The target is a SAF domain-containing protein from a marine sediment metagenome.

Target sequence: MPQVTEQVTFAQRLEPLQGLKLEEAVPIDGRVISALFNFPDGCYDPATGNYLVSMAVGHGSKQICPSADMLGLNNATPVFPVNQVVKANDILWAVMENADGLNPHGVSIIVTIVG

Starting antibody Fv, numbered sequentially along each chain: VH: QVQLVQSGAEVKKPGSSVKVSCKASGYNVTTYFIHWVRQAPGQGLEWIGYINPLTGRKEYNQKFKDKATITADESTNTAYMELSSLRSEDTAVYYCARYDLDRSYWGQGTLVTVSS VL: DIQMTQSPSTLSASVGDRVTITCSASSSVKAVHWYQQKPGKAPKLLIYTTDNLHSGVPARFSGSGSGTEFTLTISSLQPDDFATYYCHQVSSSTNTFGQGTKVEVK

The predicted pose of the binder on its target:
């Protein structure tokens, strides 16, 4: 059977000191094979050495990327391999957090599913 | 309307603990960080710390790291702050607050009095 | 941590006076917020991001500054303005209030 590739995108402008959980339905039966995270510039506080934006993505009750904690970076668009079996209409979720007290940050996660 | 309503005043003996609640209404508590700020009698505002109720991320002022424990309960839309090993210098009004850029919401304050 | 030091700690003034309060940061910050507090009440936001008036705040209040030095000005003090004022920085992942400036009747 021909392989099908679908993407699920979570995009948000996070307000200062905001946390959001976003949910999207899985479009096909298959496997999540990667998660791409986009962290804009300005997400690092040199005074504290802390990253200001943190993100994670999951499937149902399981966090799938990163496997634990939250991912925090600055001015980076990393792609991580994932291996998670999914069914159509399962819930994929993203948790996104902005600890910046002054600036909003536009962020995104792209999940790639192959069925 | 966004409101933060705190639990009532407490009188405590030295060495005991107290847990102050901060119930949010008009929004889901998981959407914004909740800060705790204290003000001892005749003194200024001191930031204690915050929690992101969505993720459990916490930060504490180093002065209060071993004194305060901040938590939240999404199911009751409520944040909490517990103070341990109370001493007389912990007597203060304790506020919860949500503040972002152009918006600022404060609870009414909870007086905690520590006396023998 | 960034420390915020206000000057003066106490200021005696009369209705109609121009009042200036300064806030100095121990290292550069992008912006500060200013709060007013009256006895027995929670703090009330006056100015956000250095120079933006919060909704409902009278135009006699203004803010300015950058880097390490910030100023709150009341152009003509009114009876309702006798209160304690705090600067507040949130440009790092932590928070710092200034020690406060009490504006009291002369």

All structures here are predicted, and the binding outcomes are computed from their interfaces, not measured.

## Step 1: Heavy 54

What follows from changing heavy Leu54 to Tyr in CDR-H2?

Result: Computed binding goes down sharply. Leucine rests against target Gly19, Leu20 and Val95, whereas the tyrosine variant cannot be placed reliably. This largely nonpolar patch may not accommodate a long, rigid ring.

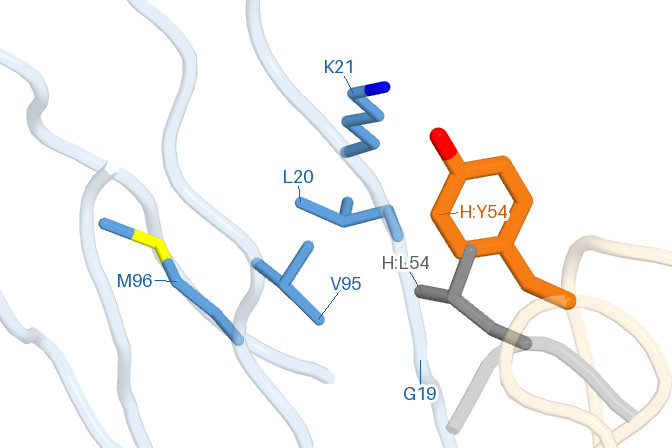
Heavy Leu54 to Tyr near target Gly19, Leu20 and Val95, with the old side chain gray, the new one orange and target residues blue. Only one of the repeated predictions is pictured each time, with dashes for its possible hydrogen bonds; some don't hold up in repeat predictions, and the text doesn't count them.

## Step 2: Heavy 31, 55, 99 and light 91

How do heavy Thr31 to Lys, Thr55 to Pro, Tyr99 to Gly and light Ser91 to Asp fare together?

Result: They come out far behind in the prediction. No dependable binding arrangement emerges. Proline lacks the hydroxyl with which heavy Thr55 can hydrogen-bond to target Glu97, a plausible cost, but any of the substitutions could contribute.

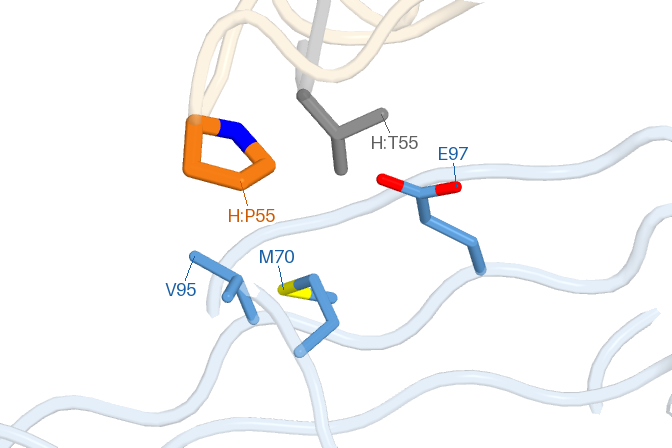
Heavy Thr55 to Pro beside target Met70, Val95 and Glu97.

## Step 3: Heavy 31, 99 and light 51, 93

What about heavy Thr31 to Gly and Tyr99 to Phe, with light Asp51 to Ser and Ser93 to Thr?

Result: Computed binding holds level. Heavy Gly31 keeps the backbone hydrogen bond to target Gly19, which needs no side chain. Heavy 99 still grazes target Leu17, and light 51 makes no lasting contact. Light Thr93 adds a hydrogen bond to target Thr48, but heavy Phe33 loses its backbone bond to target Leu17, so gains and losses may cancel.

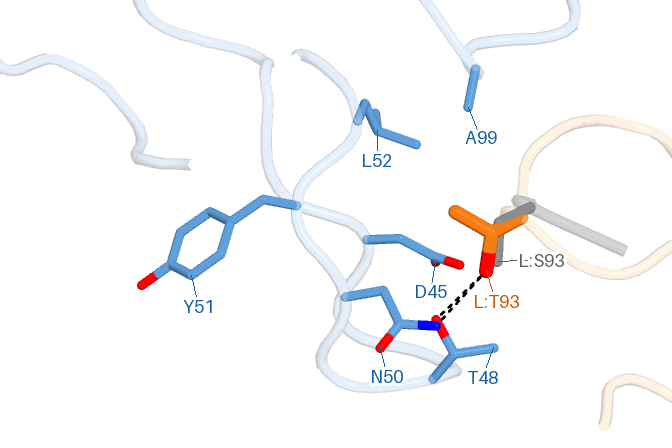
Light Ser93 to Thr near target Asp45, Thr48 and Asn50.

## Step 4: Heavy 31, 99, 101 and light 90

What happens with heavy Thr31 to Asp, Tyr99 to Phe, Leu101 to Arg and light Val90 to Ile?

Result: The predicted effect is positive, and all four enter the running best. In CDR-H3, heavy Arg101 lies against target Pro16, which leucine only brushed, despite nearing the like-charged target Arg13. Light Ile90 keeps target Gly101 and trades Leu102 for Leu17. Heavy Asp31 retains the backbone bond, and heavy Phe99 remains peripheral. Closer packing may help, though no single substitution can take credit.

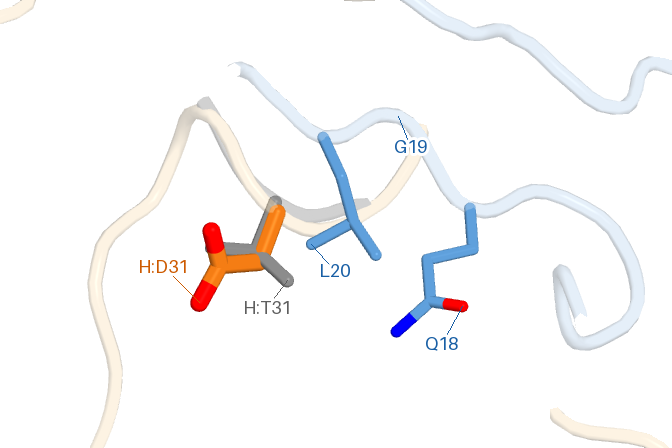
Heavy Thr31 to Asp beside target Gln18, Gly19 and Leu20.

## Step 5: Heavy 31, 50, 99 and light 93

How does the design respond to heavy Asp31 to Asn, Tyr50 to Gln, Phe99 to Ile and light Ser93 to Tyr?

Result: Computed binding goes down steeply. Light 93 exchanges a hydrogen bond to target Asn50 for packing against Asn50 and Ala99. Heavy 50 loses its faint contact with target Ala99, heavy 99 no longer brushes target Pro16, and heavy Thr55 stops packing against target Glu97. The individual costs cannot be separated.

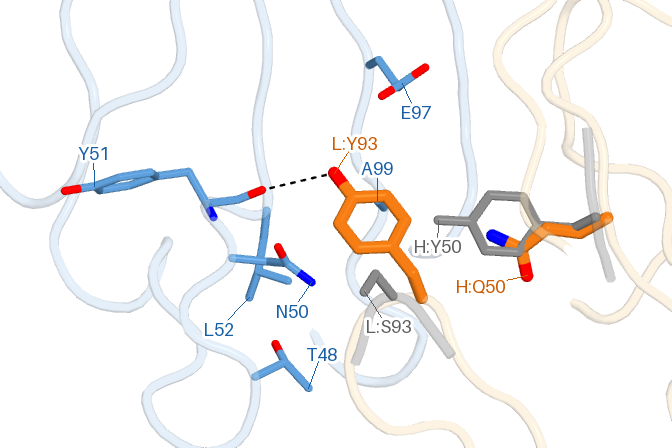
Light Ser93 to Tyr and heavy Tyr50 to Gln near target Asn50, Glu97 and Ala99.

## Step 6: Heavy 99

What does heavy Phe99 to Met do alone in CDR-H3?

Result: It comes out ahead in the prediction and joins the running best. Methionine only skims target Leu17, but nearby heavy Arg101 now presses against target Leu102 and hydrogen-bonds to its backbone. Light Ile90 and Ser91 give up packing against target Leu17 and Leu102, respectively. The benefit may be indirect, with flexible methionine letting the loop settle differently.

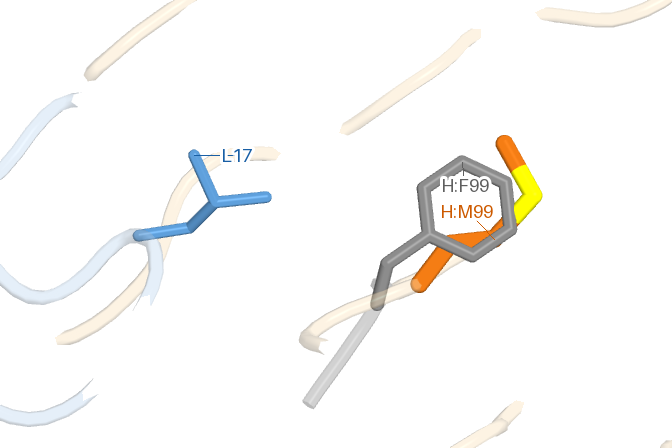
Heavy Phe99 to Met beside target Leu17.

## Step 7: Light 92

What is the effect of light Ser92 to Tyr in CDR-L3?

Result: The predicted effect is neutral, so serine stays. Its hydrogen bond to target Asp45 gives way to ring contacts with target Asn50, Leu52 and Ala99, apparently an even trade.

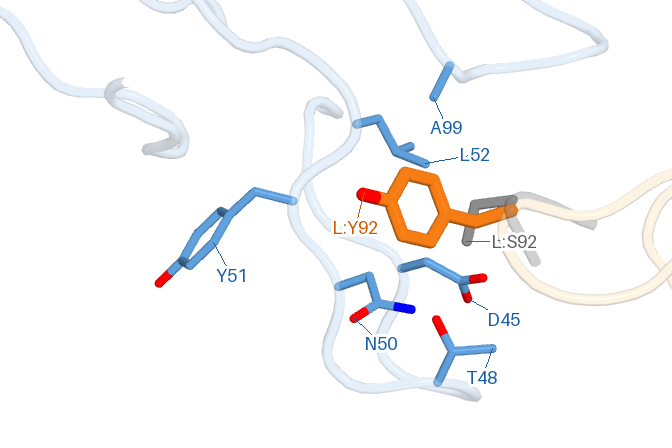
Light Ser92 to Tyr near target Asp45, Asn50, Leu52 and Ala99.

## Step 8: Heavy 54

How does heavy Leu54 to Phe compare with the running best?

Result: The predicted effect is strongly negative. The ring keeps target Leu20 and Val95 but meets Lys21 instead of Gly19. Heavy Thr55 and Arg57 lose packing against target Glu97 and Ala99, respectively, and heavy Arg101 loses its bond to target Leu102. With both aromatics faring poorly, shape seems to matter beyond hydrophobicity.

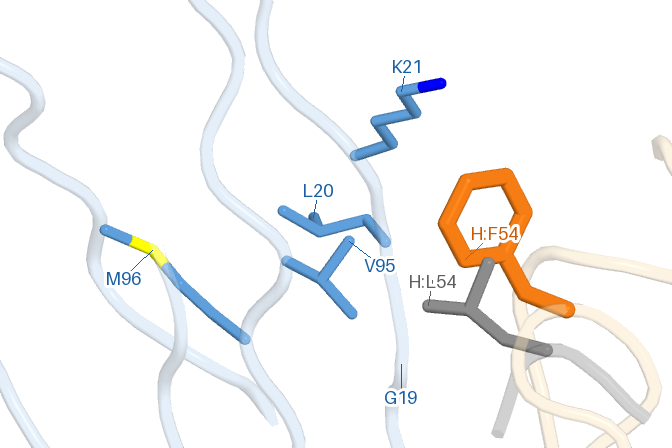
Heavy Leu54 to Phe near target Gly19, Leu20, Lys21 and Val95.

## Step 9: Heavy 31, 99 and light 90, 93

What comes of heavy Asp31 to Thr and Met99 to Tyr, with light Ile90 to Val and Ser93 to Thr?

Result: This variant comes out behind in the prediction. Heavy Tyr99 sits more firmly against target Leu17 and light Val90 reaches target Leu102, yet heavy Arg101 loses its packing and hydrogen bond with Leu102. That fits the idea that methionine helps position the arginine, without isolating it.

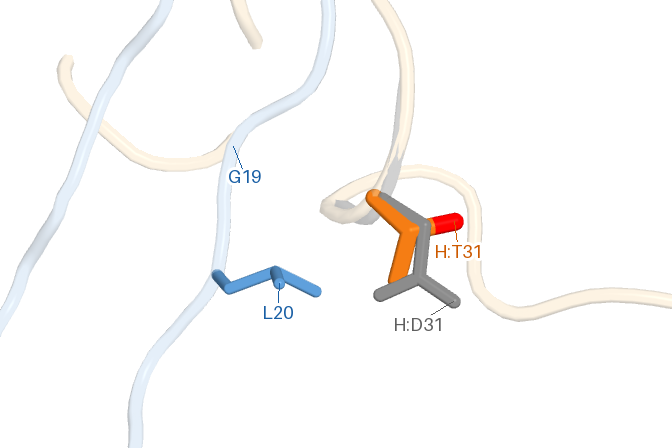
Heavy Asp31 to Thr beside target Gly19 and Leu20.

## Step 10: Light 91

Where does light Ser91 to Thr leave the design?

Result: Computed binding is essentially unchanged, and serine remains. Both residues graze target Asp45, and threonine also brushes target Thr48, seemingly too lightly to matter.

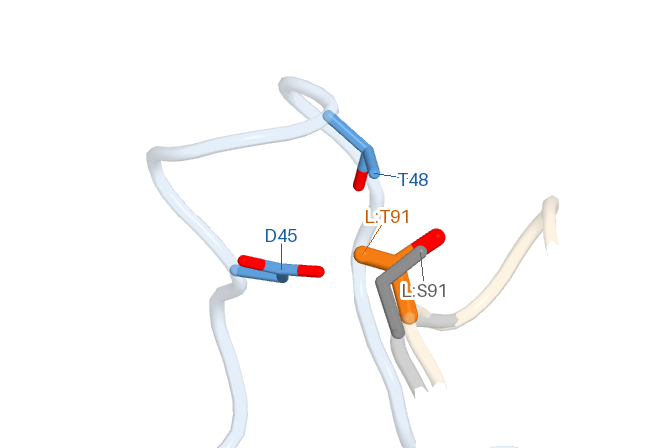
Light Ser91 to Thr near target Asp45 and Thr48.

## Step 11: Heavy 31

What happens with heavy Asp31 to Asn alone in CDR-H1?

Result: The prediction is a tie, so aspartate is kept. The backbone bond to target Gly19 persists, suggesting that the negative charge is dispensable.

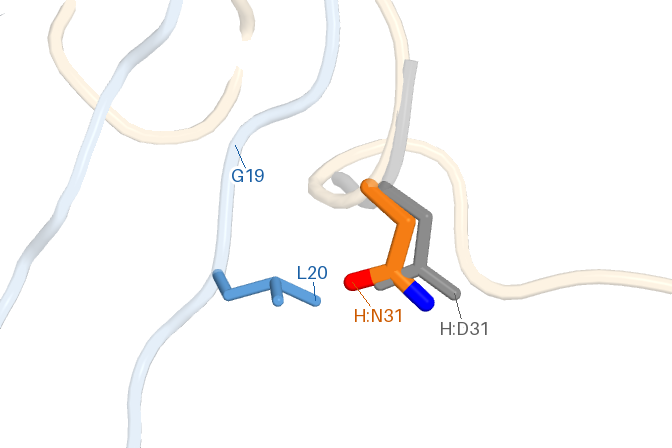
Heavy Asp31 to Asn beside target Gly19 and Leu20.

## Step 12: Heavy 54, 55 and light 91, 92

How do heavy Leu54 to Asp and Thr55 to Lys combine with light Ser91 to Tyr and Ser92 to Gly?

Result: Computed binding goes down heavily. The complex is too uncertain to read new contacts. Aspartate puts charge where leucine met nonpolar surface, lysine replaces a compact partner of target Met70 and Glu97, and glycine removes the hydroxyl near target Asp45. Any of these might hurt.

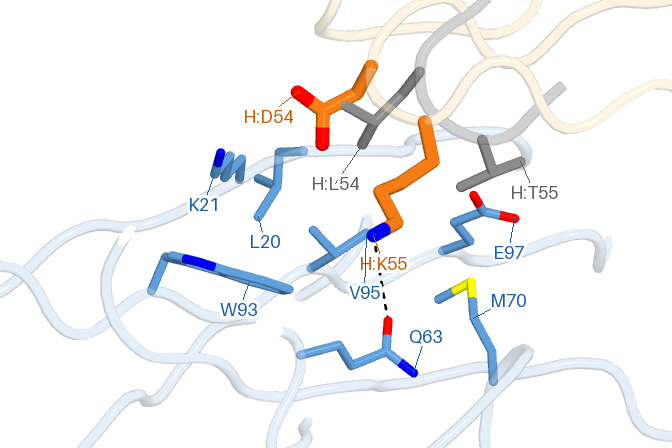
Heavy Leu54 to Asp and Thr55 to Lys near target Leu20, Met70, Val95 and Glu97.

## Step 13: Light 90

What does light Ile90 to Val do by itself?

Result: It comes out level in the prediction, and isoleucine stays. Either branched side chain covers target Gly101, so the extra carbon appears unimportant.

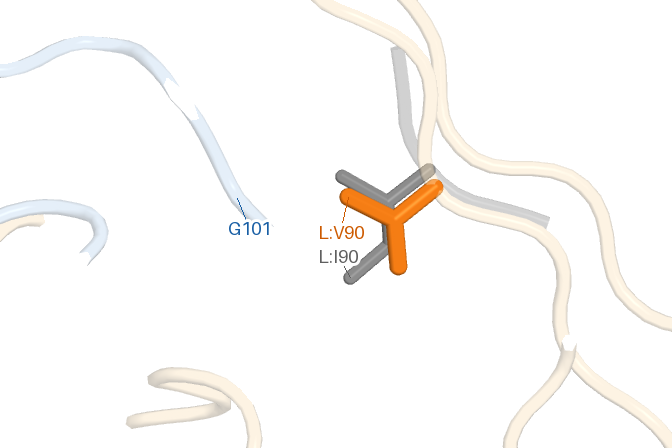
Light Ile90 to Val beside target Gly101.

## Step 14: Heavy 54

How does heavy Leu54 to Tyr fare in the current running best?

Result: The predicted effect is again strongly negative. Leucine's fit against target Gly19, Leu20 and Val95 gives way to an unresolved placement, despite the substitutions adopted elsewhere.

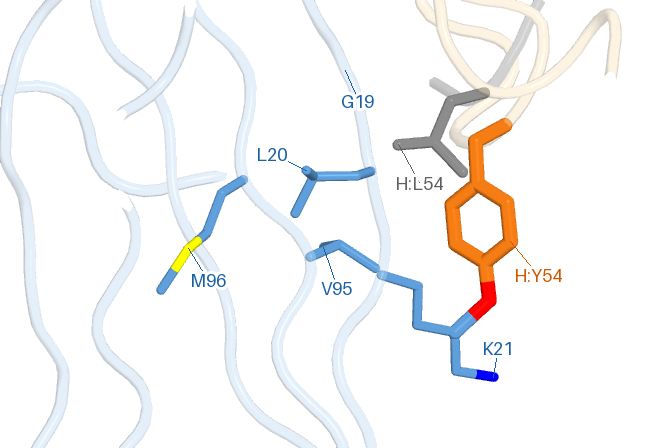
Heavy Leu54 to Tyr near target Gly19, Leu20 and Val95.

## Step 15: Heavy 31, 55, 101 and light 92

What follows from heavy Asp31 to Leu, Thr55 to Arg, Arg101 to Tyr and light Ser92 to His?

Result: The set falls far behind in the prediction. It yields no trustworthy complex. The replaced heavy Thr55, heavy Arg101 and light Ser92 hydrogen-bonded to target Glu97, Leu102 and Asp45, respectively, so several disruptions may add up.

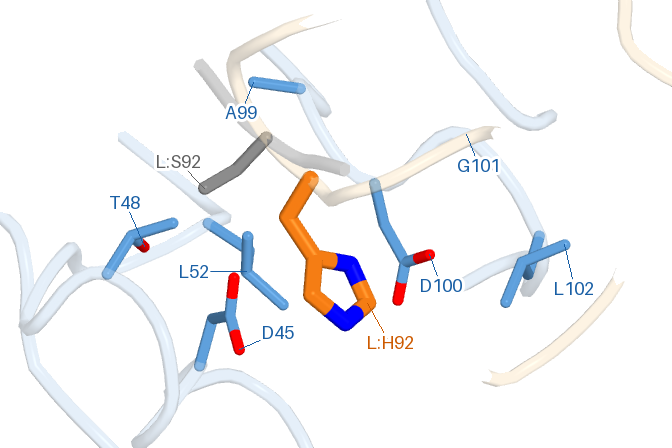
Light Ser92 to His near target Asp45, Thr48 and Leu102.

## What the target wants

The overall best, from step 6, carries heavy Thr31 to Asp, Tyr99 to Met, Leu101 to Arg and light Val90 to Ile. It comes out far ahead of the start in the prediction, with a confidently modelled interface.

Final sequence: VH: QVQLVQSGAEVKKPGSSVKVSCKASGYNVTDYFIHWVRQAPGQGLEWIGYINPLTGRKEYNQKFKDKATITADESTNTAYMELSSLRSEDTAVYYCARMDRDRSYWGQGTLVTVSS VL: DIQMTQSPSTLSASVGDRVTITCSASSSVKAVHWYQQKPGKAPKLLIYTTDNLHSGVPARFSGSGSGTEFTLTISSLQPDDFATYYCHQISSSTNTFGQGTKVEVK

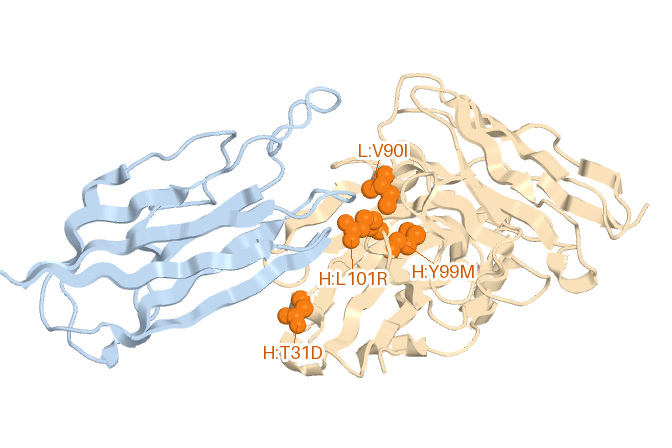
The final complex, with the target pale blue, the binder pale orange and side chains that differ from the start as orange spheres.

The predictions favor leucine at heavy 54, against target Gly19, Leu20 and Val95. Beside it, polar heavy Asn52 and Thr55 hydrogen-bond to target Glu97, and positive heavy Arg57 forms a salt bridge with it. Heavy 31 and Phe33 bond through their backbones to target Gly19 and Leu17, with the Phe33 ring adding packing. In CDR-H3, flexible Met99 is favored alongside Arg101, which spans target Pro16 and Leu102.

There is more latitude elsewhere: Asp or Asn at heavy 31, Ile or Val at light 90, Ser or Thr at light 91, and Ser or Tyr at light 92.

The clearest thing to avoid is an aromatic ring at heavy 54. Replacing heavy Thr55 with Pro, Lys or Arg also looks risky in the predictions, although each appears only alongside other substitutions.